# A nanobody against the Bacillota protein J6I62_03425

The nanobody covered one face of a helix in the UPF0102 protein J6I62_03425 from Bacillota, together with neighbouring strands and loops. This surface mixed aromatic and aliphatic side chains with polar ones. All structures and binding effects described here were inferred by computation, not observed.

Target sequence: MAKKKLGRDGESVAASFLKEKGYIILERNFAYRRGEIDIIAKLGKTLHFVEVKTRKSTLYGTPAMTVTTLKQQKIFNTAAYYLQKNGILNSPCSFDVIELFKFPDGRFAVNHIENAFEG

Starting nanobody: QVQLQESGGGLVQAGGSLRLSCTYSGQTSNGPLMGWFRQAPGKERETVATILLDSGDAQYADAVKGRFTISRDNAKDTVYLEMNSLKPEDTAVYYCASIRFGRGRLRPYNWGQGTQVTVSS

The predicted pose of the binder on its target:
Amino acid sequence: MAKKKLGRDGESVAASFLKEKGYIILERNFAYRRGEIDIIAKLGKTLHFVEVKTRKSTLYGTPAMTVTTLKQQKIFNTAAYYLQKNGILNSPCSFDVIELFKFPDGRFAVNHIENAFEG
Amino acid sequence: QVQLQESGGGLVQAGGSLRLSCTYSGQTSNGPLMGWFRQAPGKERETVATILLDSGDAQYADAVKGRFTISRDNAKDTVYLEMNSLKPEDTAVYYCASIRFGRGRLRPYNWGQGTQVTVSS
Repeated sequence: MAKKKLGRDGESVAASFLKEKGYIILERNFAYRRGEIDIIAKLGKTLHFVEVKTRKSTLYGTPAMTVTTLKQQKIFNTAAYYLQKNGILNSPCSFDVIELFKFPDGRFAVNHIENAFEG
Repeated sequence: QVQLQESGGGLVQAGGSLRLSCTYSGQTSNGPLMGWFRQAPGKERETVATILLDSGDAQYADAVKGRFTISRDNAKDTVYLEMNSLKPEDTAVYYCASIRFGRGRLRPYNWGQGTQVTVSS
């Protein structure tokens, strides 16, 4: 896990982390009906649909929180809309979670869980 | 699991019209997209049109754009393909399918049994 200090909100921390790892940020807070995807990013040919969660630093090192079935379905619907809208239905996709652990001094630890759930 | 049943195929003269129906039953929450596909003799199955069930937003293959319309009636659990200005090259077995994420991409998951469309010159 990586620790970062950005002095900004958690979503911006996650976006910066991804950029440093070579991802291209395509969208932030992309919404469709009742669903939203926090970050849409690309690495190579793969589209990463990223859910960002902030957790207290005291939970650092504990098992990752699951994304509920209901939330997963909203994310799938929103991702499908994005892919159809952009004419890229055949794109490889990964549904990721980024967990951010906020320390009292304002720094973050980052845990990026690639392919955290599948349809 | 989604179960699909196509209907409405038949023989029609060039320039004619047909409307295909695809009635689905079962849980659709795993597949936000439905699509029509076709397979002509000796060719691979190809996408004709796709529709988001929630919004009705649709996409079309270039070969059918402007002639075919995909639509849905969620109250009847039915997706339609209205085919106008039909050409002999539209002759194929037409399939509907639910489309969902699986193994890292959107893919057709459940297929109907197909309905034959034959367009004579």

Numbering runs sequentially along each chain, following no antibody scheme. Mutations always refer to the binder, and each candidate was compared with the best design so far, the parent sequence.

## Ser29Pro + Gly104Pro

The backbones of Ser29 in CDR1 and Gly104 in CDR3 hydrogen-bonded to target Gln73 and Cys93, respectively. With prolines at both positions, the candidate ranked lower. Pro104 kept its bond, but Pro29 made no lasting contact; that loss or proline's rigidity may have been responsible.

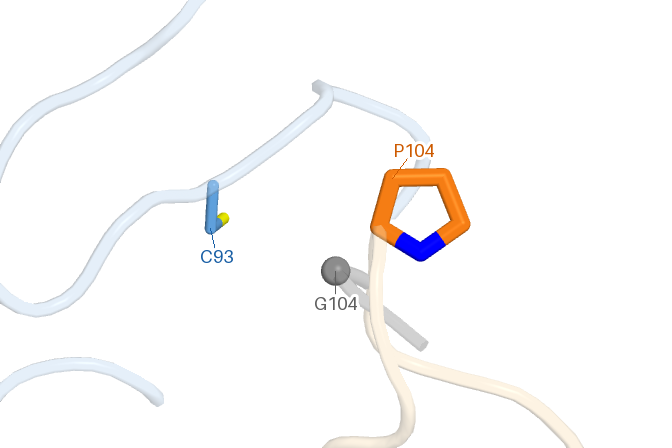
Gly104Pro beside target Cys93, with the old residue gray, the new orange and the target blue. Each close-up shows one of several predicted models, with close polar atoms joined by dashes; the text goes by what most predictions agree on, which may be fewer bonds.

## Leu52Phe + Asp54Glu + Gly102Leu

In CDR2, Leu52 rested against target Tyr81 and Asp54 formed a salt bridge with target Arg33; Gly102 grazed target Gly119. Predicted affinity held about level, and the parent sequence stayed. Phe52 added target Tyr32 and Ala80, Glu54 switched to target Arg34, and Leu102 found no steady partner. Gains and losses possibly cancelled.

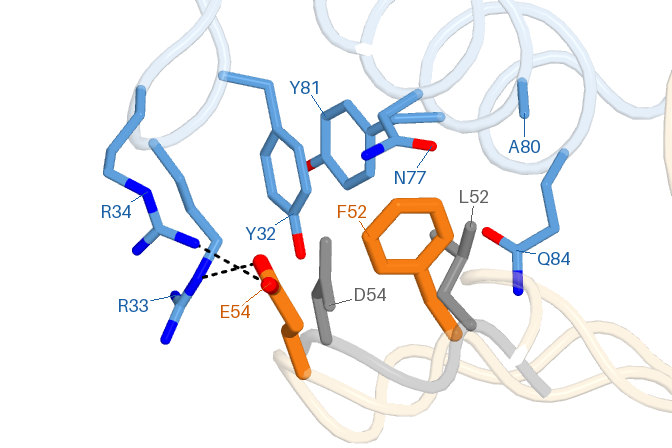
Leu52Phe + Asp54Glu with target Tyr32, Arg33, Arg34 and Tyr81.

## Leu52Phe + Leu106Pro

Leu52 touched target Tyr81, while Leu106 in CDR3 covered target Ala80 and Leu83. Predicted affinity fell sharply. Phe52 again spread its contacts, and Pro106 met target Leu83 and Leu89. Since Phe52 had been tolerated earlier, proline seemed the likelier cause.

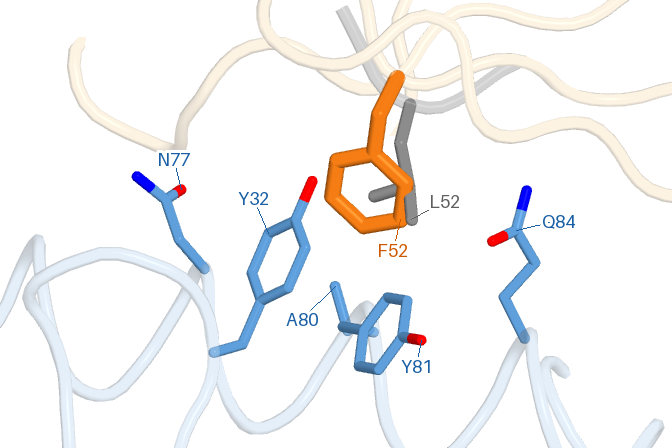
Leu52Phe among target Tyr32, Ala80, Tyr81 and Gln84.

## Leu33Val + Leu52Ala + Leu106Lys

Leu33 brushed target Ala80, Gln84 and Leu89, and the other two leucines lay against the helix. This candidate ranked lower. The binder shifted, with Val33 meeting target Tyr81 and Gln84, Ala52 retaining target Tyr81, and Lys106 disengaging. A charge probably suited Leu106's nonpolar site poorly.

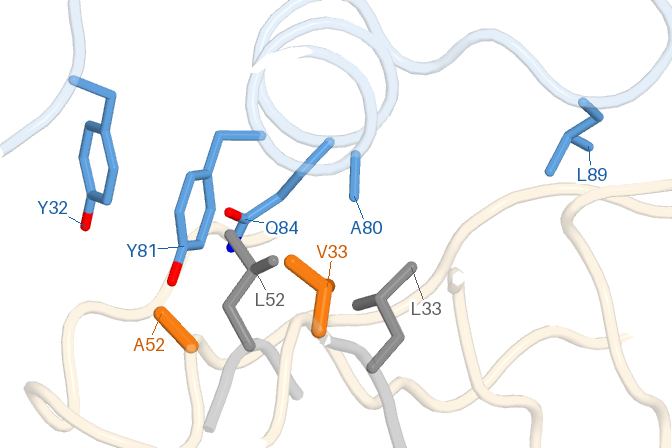
Leu33Val + Leu52Ala near target Ala80, Tyr81 and Gln84.

## Leu33Phe + Asp54Val

Leu33 only skimmed the target, whereas Asp54 paired with target Arg33. Predicted affinity rose, and the candidate became the parent sequence. Phe33 settled against target Ala80, Gln84 and Leu89. Val54 contacted target Tyr32 and Asn77, and its backbone hydrogen-bonded to target Arg33. Fuller packing plausibly outweighed the lost salt bridge, as exposed ion pairs compete with water, but neither mutation was tested alone.

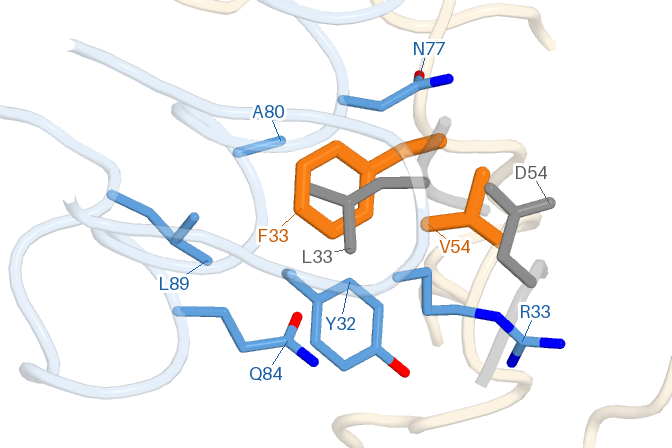
Leu33Phe + Asp54Val with target Tyr32, Arg33, Asn77, Ala80, Gln84 and Leu89.

## Pro32Phe + Asp57Gly + Gly102Leu

Pro32 sat against target Ala80, while Asp57 and Gly102 lightly touched target Gln84 and Glu118, respectively. The combination ranked lower. Gly57 gained a backbone bond to target Gln84, but Leu102 lacked a steady partner and Phe32 merely grazed target Asn77, perhaps because its ring fitted poorly.

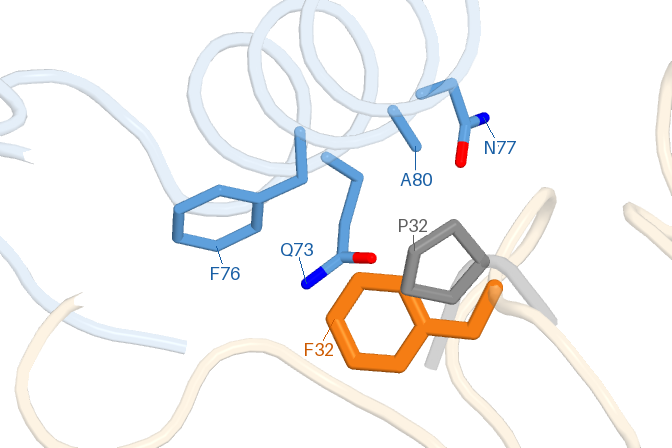
Pro32Phe near target Phe76, Asn77 and Ala80.

## Asn30Asp + Leu106Val

Asn30's backbone bonded to target Gln73, and Leu106 now only brushed target Leu83 and Leu89. Predicted affinity fell steeply. The binder could not be placed reliably, so no contacts explained the loss.

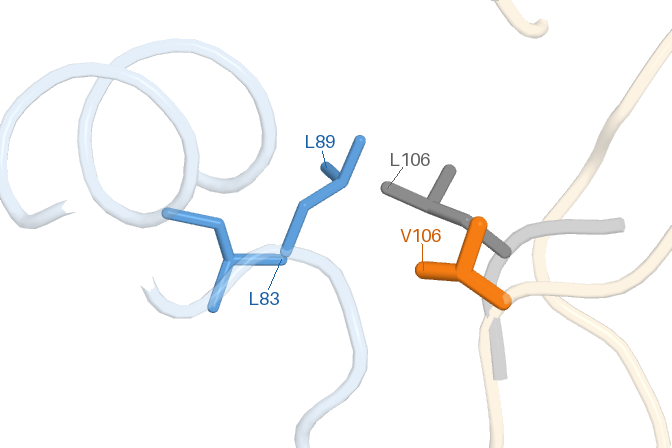
Leu106Val beside target Leu83 and Leu89.

## Gly31Phe + Leu106Gln

Gly31 made glancing contact with target Gln73, as Leu106 did with the target's leucines. The candidate ranked far lower, and its position on the target was uncertain. Either bulk in CDR1 or polarity at 106 could have contributed.

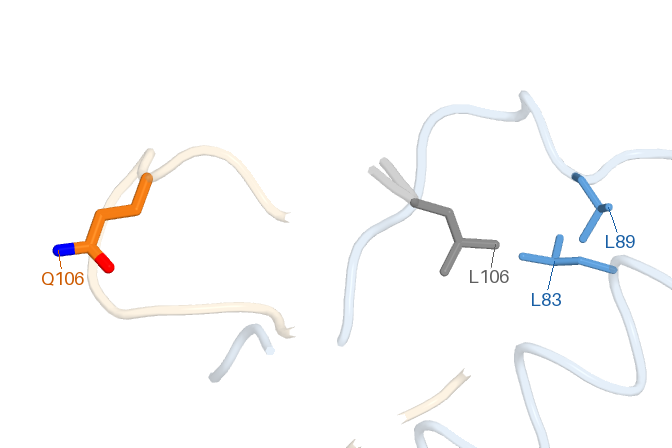
Leu106Gln, overlaid on the parent's pose, with target Leu83 and Leu89.

## Pro32Asn + Phe33Glu + Gly102Arg

Pro32 and Phe33 shared target Ala80, Phe33 also covered target Gln84 and Leu89, and Gly102 skimmed target Glu118. A large fall in predicted affinity followed, and no dependable complex emerged. Putting a carboxylate against a largely nonpolar patch was one plausible cost.

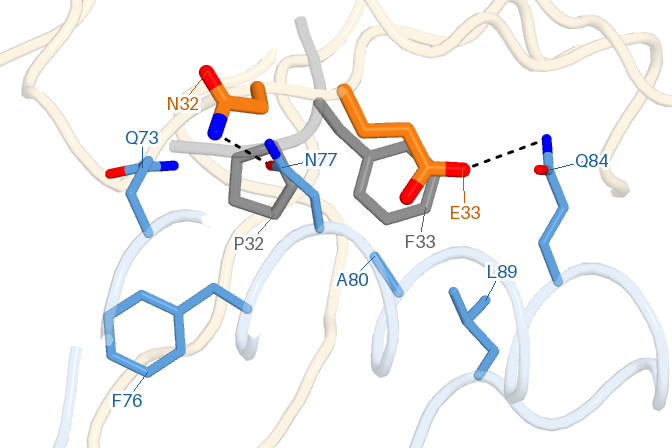
Pro32Asn + Phe33Glu near target Ala80, Gln84 and Leu89.

## Asp57Tyr + Leu106Ile

Asp57 lay loosely against target Gln84, and Leu106 against target Leu83 and Leu89. This pair ranked far lower. With the binding geometry unresolved, the effect of tyrosine's bulk could not be separated from that of isoleucine's branching.

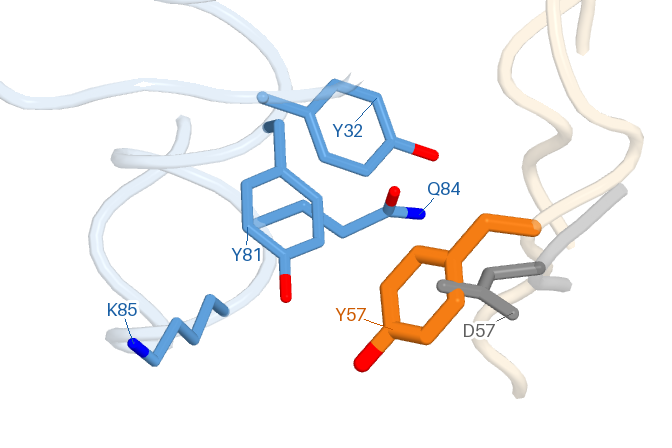
Asp57Tyr among target Tyr32, Tyr81, Gln84 and Lys85.

## Asn30Tyr + Leu106Asp

Asn30 held target Gln73 through its backbone, while Leu106 bordered the target's leucines. Predicted affinity fell. Neither replacement kept a stable contact, the binder moved, and Val54 lost its contacts with target Tyr32 and Arg33. As with lysine, charge at 106 appeared unsuitable.

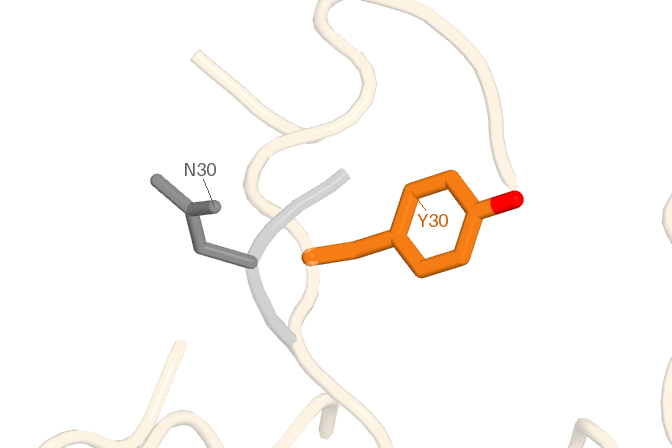
Asn30Tyr, with the parent binder overlaid on the candidate's pose.

## Ser29Asp + Asn30Ser + Phe33Trp

Ser29 grazed target Gln73, Asn30 bonded to it, and Phe33 covered target Ala80, Gln84 and Leu89. The candidate ranked much lower and had no trustworthy placement. Tryptophan may have been too large, although the other mutations remained suspects.

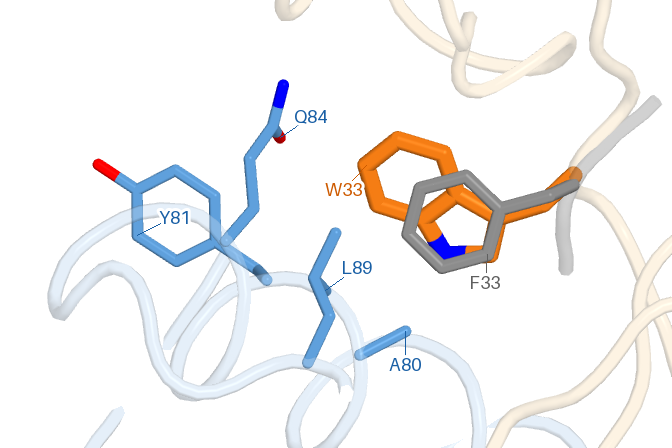
Phe33Trp with target Ala80, Tyr81, Gln84 and Leu89.

## Val54Asp + Arg100Asn + Arg103Lys

Val54 engaged target Tyr32, Arg33 and Asn77; Arg100 touched target Gly119, and Arg103's backbone bonded to target Glu118. Predicted affinity fell markedly. Asp54 only skimmed the target without recovering its salt bridge, and both CDR3 replacements lost contact. This supported valine at 54 without isolating its effect.

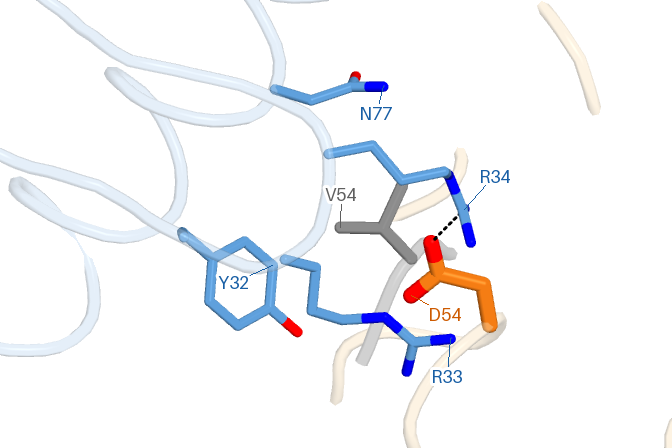
Val54Asp near target Tyr32, Arg33 and Asn77.

## Leu52Lys + Phe101Thr + Gly102Ser

Phe101 nestled among target Phe76, Ala79, Ala80, Leu83, Cys93 and Phe95. Leu52 contacted target Tyr81, and Gly102 grazed target Glu118. The candidate ranked far lower, with no reliable binding arrangement. Small, polar threonine probably could not fill Phe101's hydrophobic pocket, and Lys52 may have added to the cost.

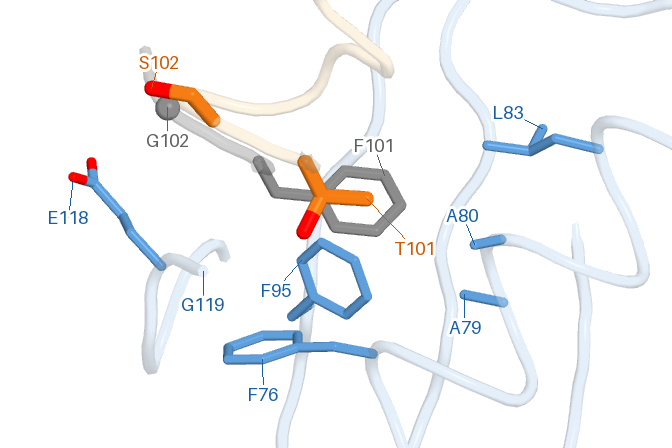
Phe101Thr + Gly102Ser with target Phe76, Leu83, Phe95 and Glu118.

## Gly31Val + Pro32Leu + Ala58Thr

Gly31 brushed target Gln73, Pro32 rested on target Ala80, and Ala58 had no lasting partner. This candidate ranked higher and became the parent sequence. Leu32 reached across target Phe76, Asn77 and Ala80, whereas Val31 made no steady contact and Thr58 only grazed target Gln84. Leucine's broader coverage of the helix was the likeliest explanation, though it was not tested separately.

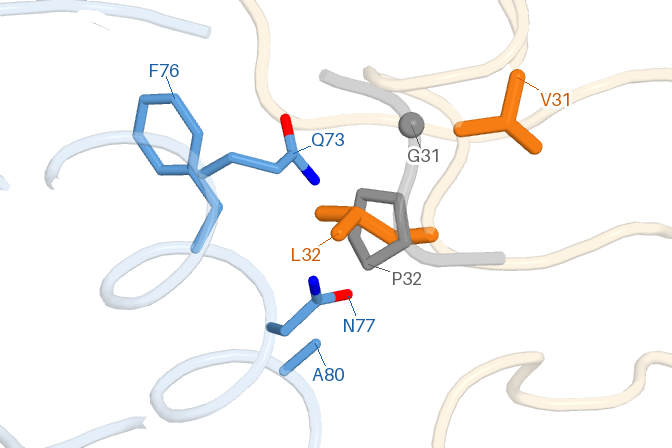
Gly31Val + Pro32Leu beside target Gln73, Phe76, Asn77 and Ala80.

## Asp57Ser + Arg105Tyr

Asp57 now leaned on target Gln84, and Arg105 hydrogen-bonded to the backbone of target Asn90. Predicted affinity scarcely changed, and neither mutation was kept. Ser57's contact was lighter, while Tyr105 lay along target Asn90, Ser91 and Pro92, perhaps offsetting the lost bond.

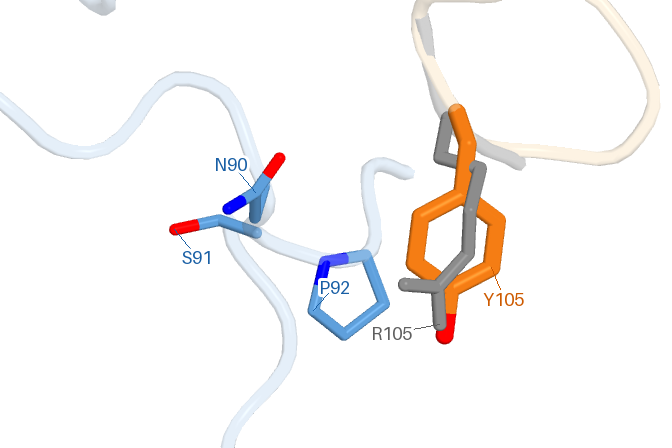
Arg105Tyr alongside target Asn90, Ser91 and Pro92.

## Ser55Gly + Leu106Phe

Ser55 contacted target Tyr32 and Tyr81, and Leu106 sat against target Leu83 and Leu89. Predicted affinity fell heavily. Gly55 made a backbone bond to target Tyr32. Phe106 extended into Phe101's pocket, and Phe101 lost target Ala79 and Leu83. The rings may have competed for space, or glycine may have loosened CDR2.

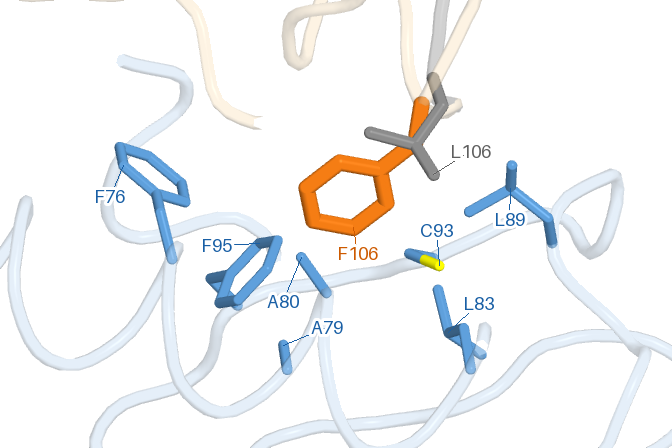
Leu106Phe among target Ala79, Leu83, Leu89, Cys93 and Phe95.

## Asp57Ser + Arg107Ile

Asp57 touched target Gln84, whereas Arg107 had no steady contact. The candidate ranked about level, leaving the parent sequence in place. Ser57 bonded to target Gln84 through its backbone and Ile107 stayed free, suggesting that neither side chain mattered much.

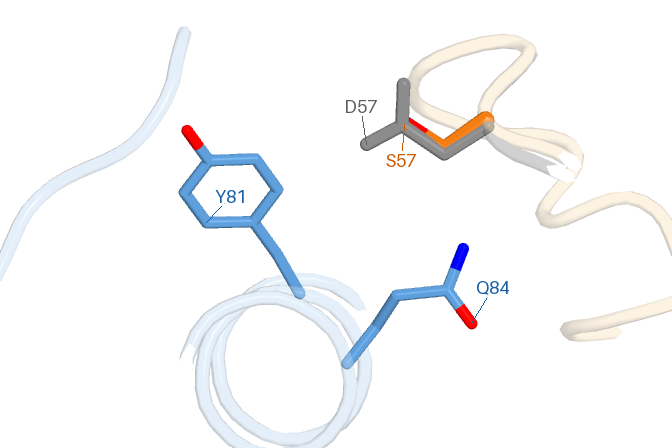
Asp57Ser near target Tyr81 and Gln84.

## What the predictions favored

The best design carried Gly31Val + Pro32Leu + Leu33Phe + Asp54Val + Ala58Thr. It ranked higher than the starting nanobody, and its interface was predicted with confidence.

Final nanobody: QVQLQESGGGLVQAGGSLRLSCTYSGQTSNVLFMGWFRQAPGKERETVATILLVSGDTQYADAVKGRFTISRDNAKDTVYLEMNSLKPEDTAVYYCASIRFGRGRLRPYNWGQGTQVTVSS

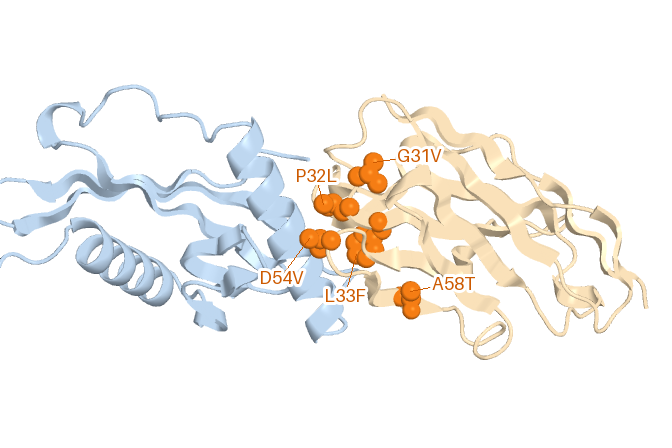
The final complex, with the target pale blue, the binder pale orange and the mutated side chains as orange spheres.

The predictions favored well-fitted hydrophobic side chains around the target helix. Binder Phe101 occupied the pocket lined by target Phe76, Leu83 and Phe95, flanked by Leu106. In CDR1, Leu32 and Phe33 converged on target Ala80. CDR2 was best served by leucine or phenylalanine at 52, against target Tyr81, and valine at 54, against target Tyr32. Hydrogen bonds involving backbone atoms joined binder positions 29, 54, 104 and 105 to target Gln73, Arg33, Cys93 and Asn90, respectively. Binder positions 57, 105 and 107 tolerated some change.

Because mutations always came in groups, the cautions remained inferences. The predictions argued against charge at binder positions 33 and 52, phenylalanine at 32, tryptophan at 33 and a small polar residue at 101. Most consistently, they favored keeping Leu106: every candidate that replaced it ranked lower, even when the replacement touched more of the target.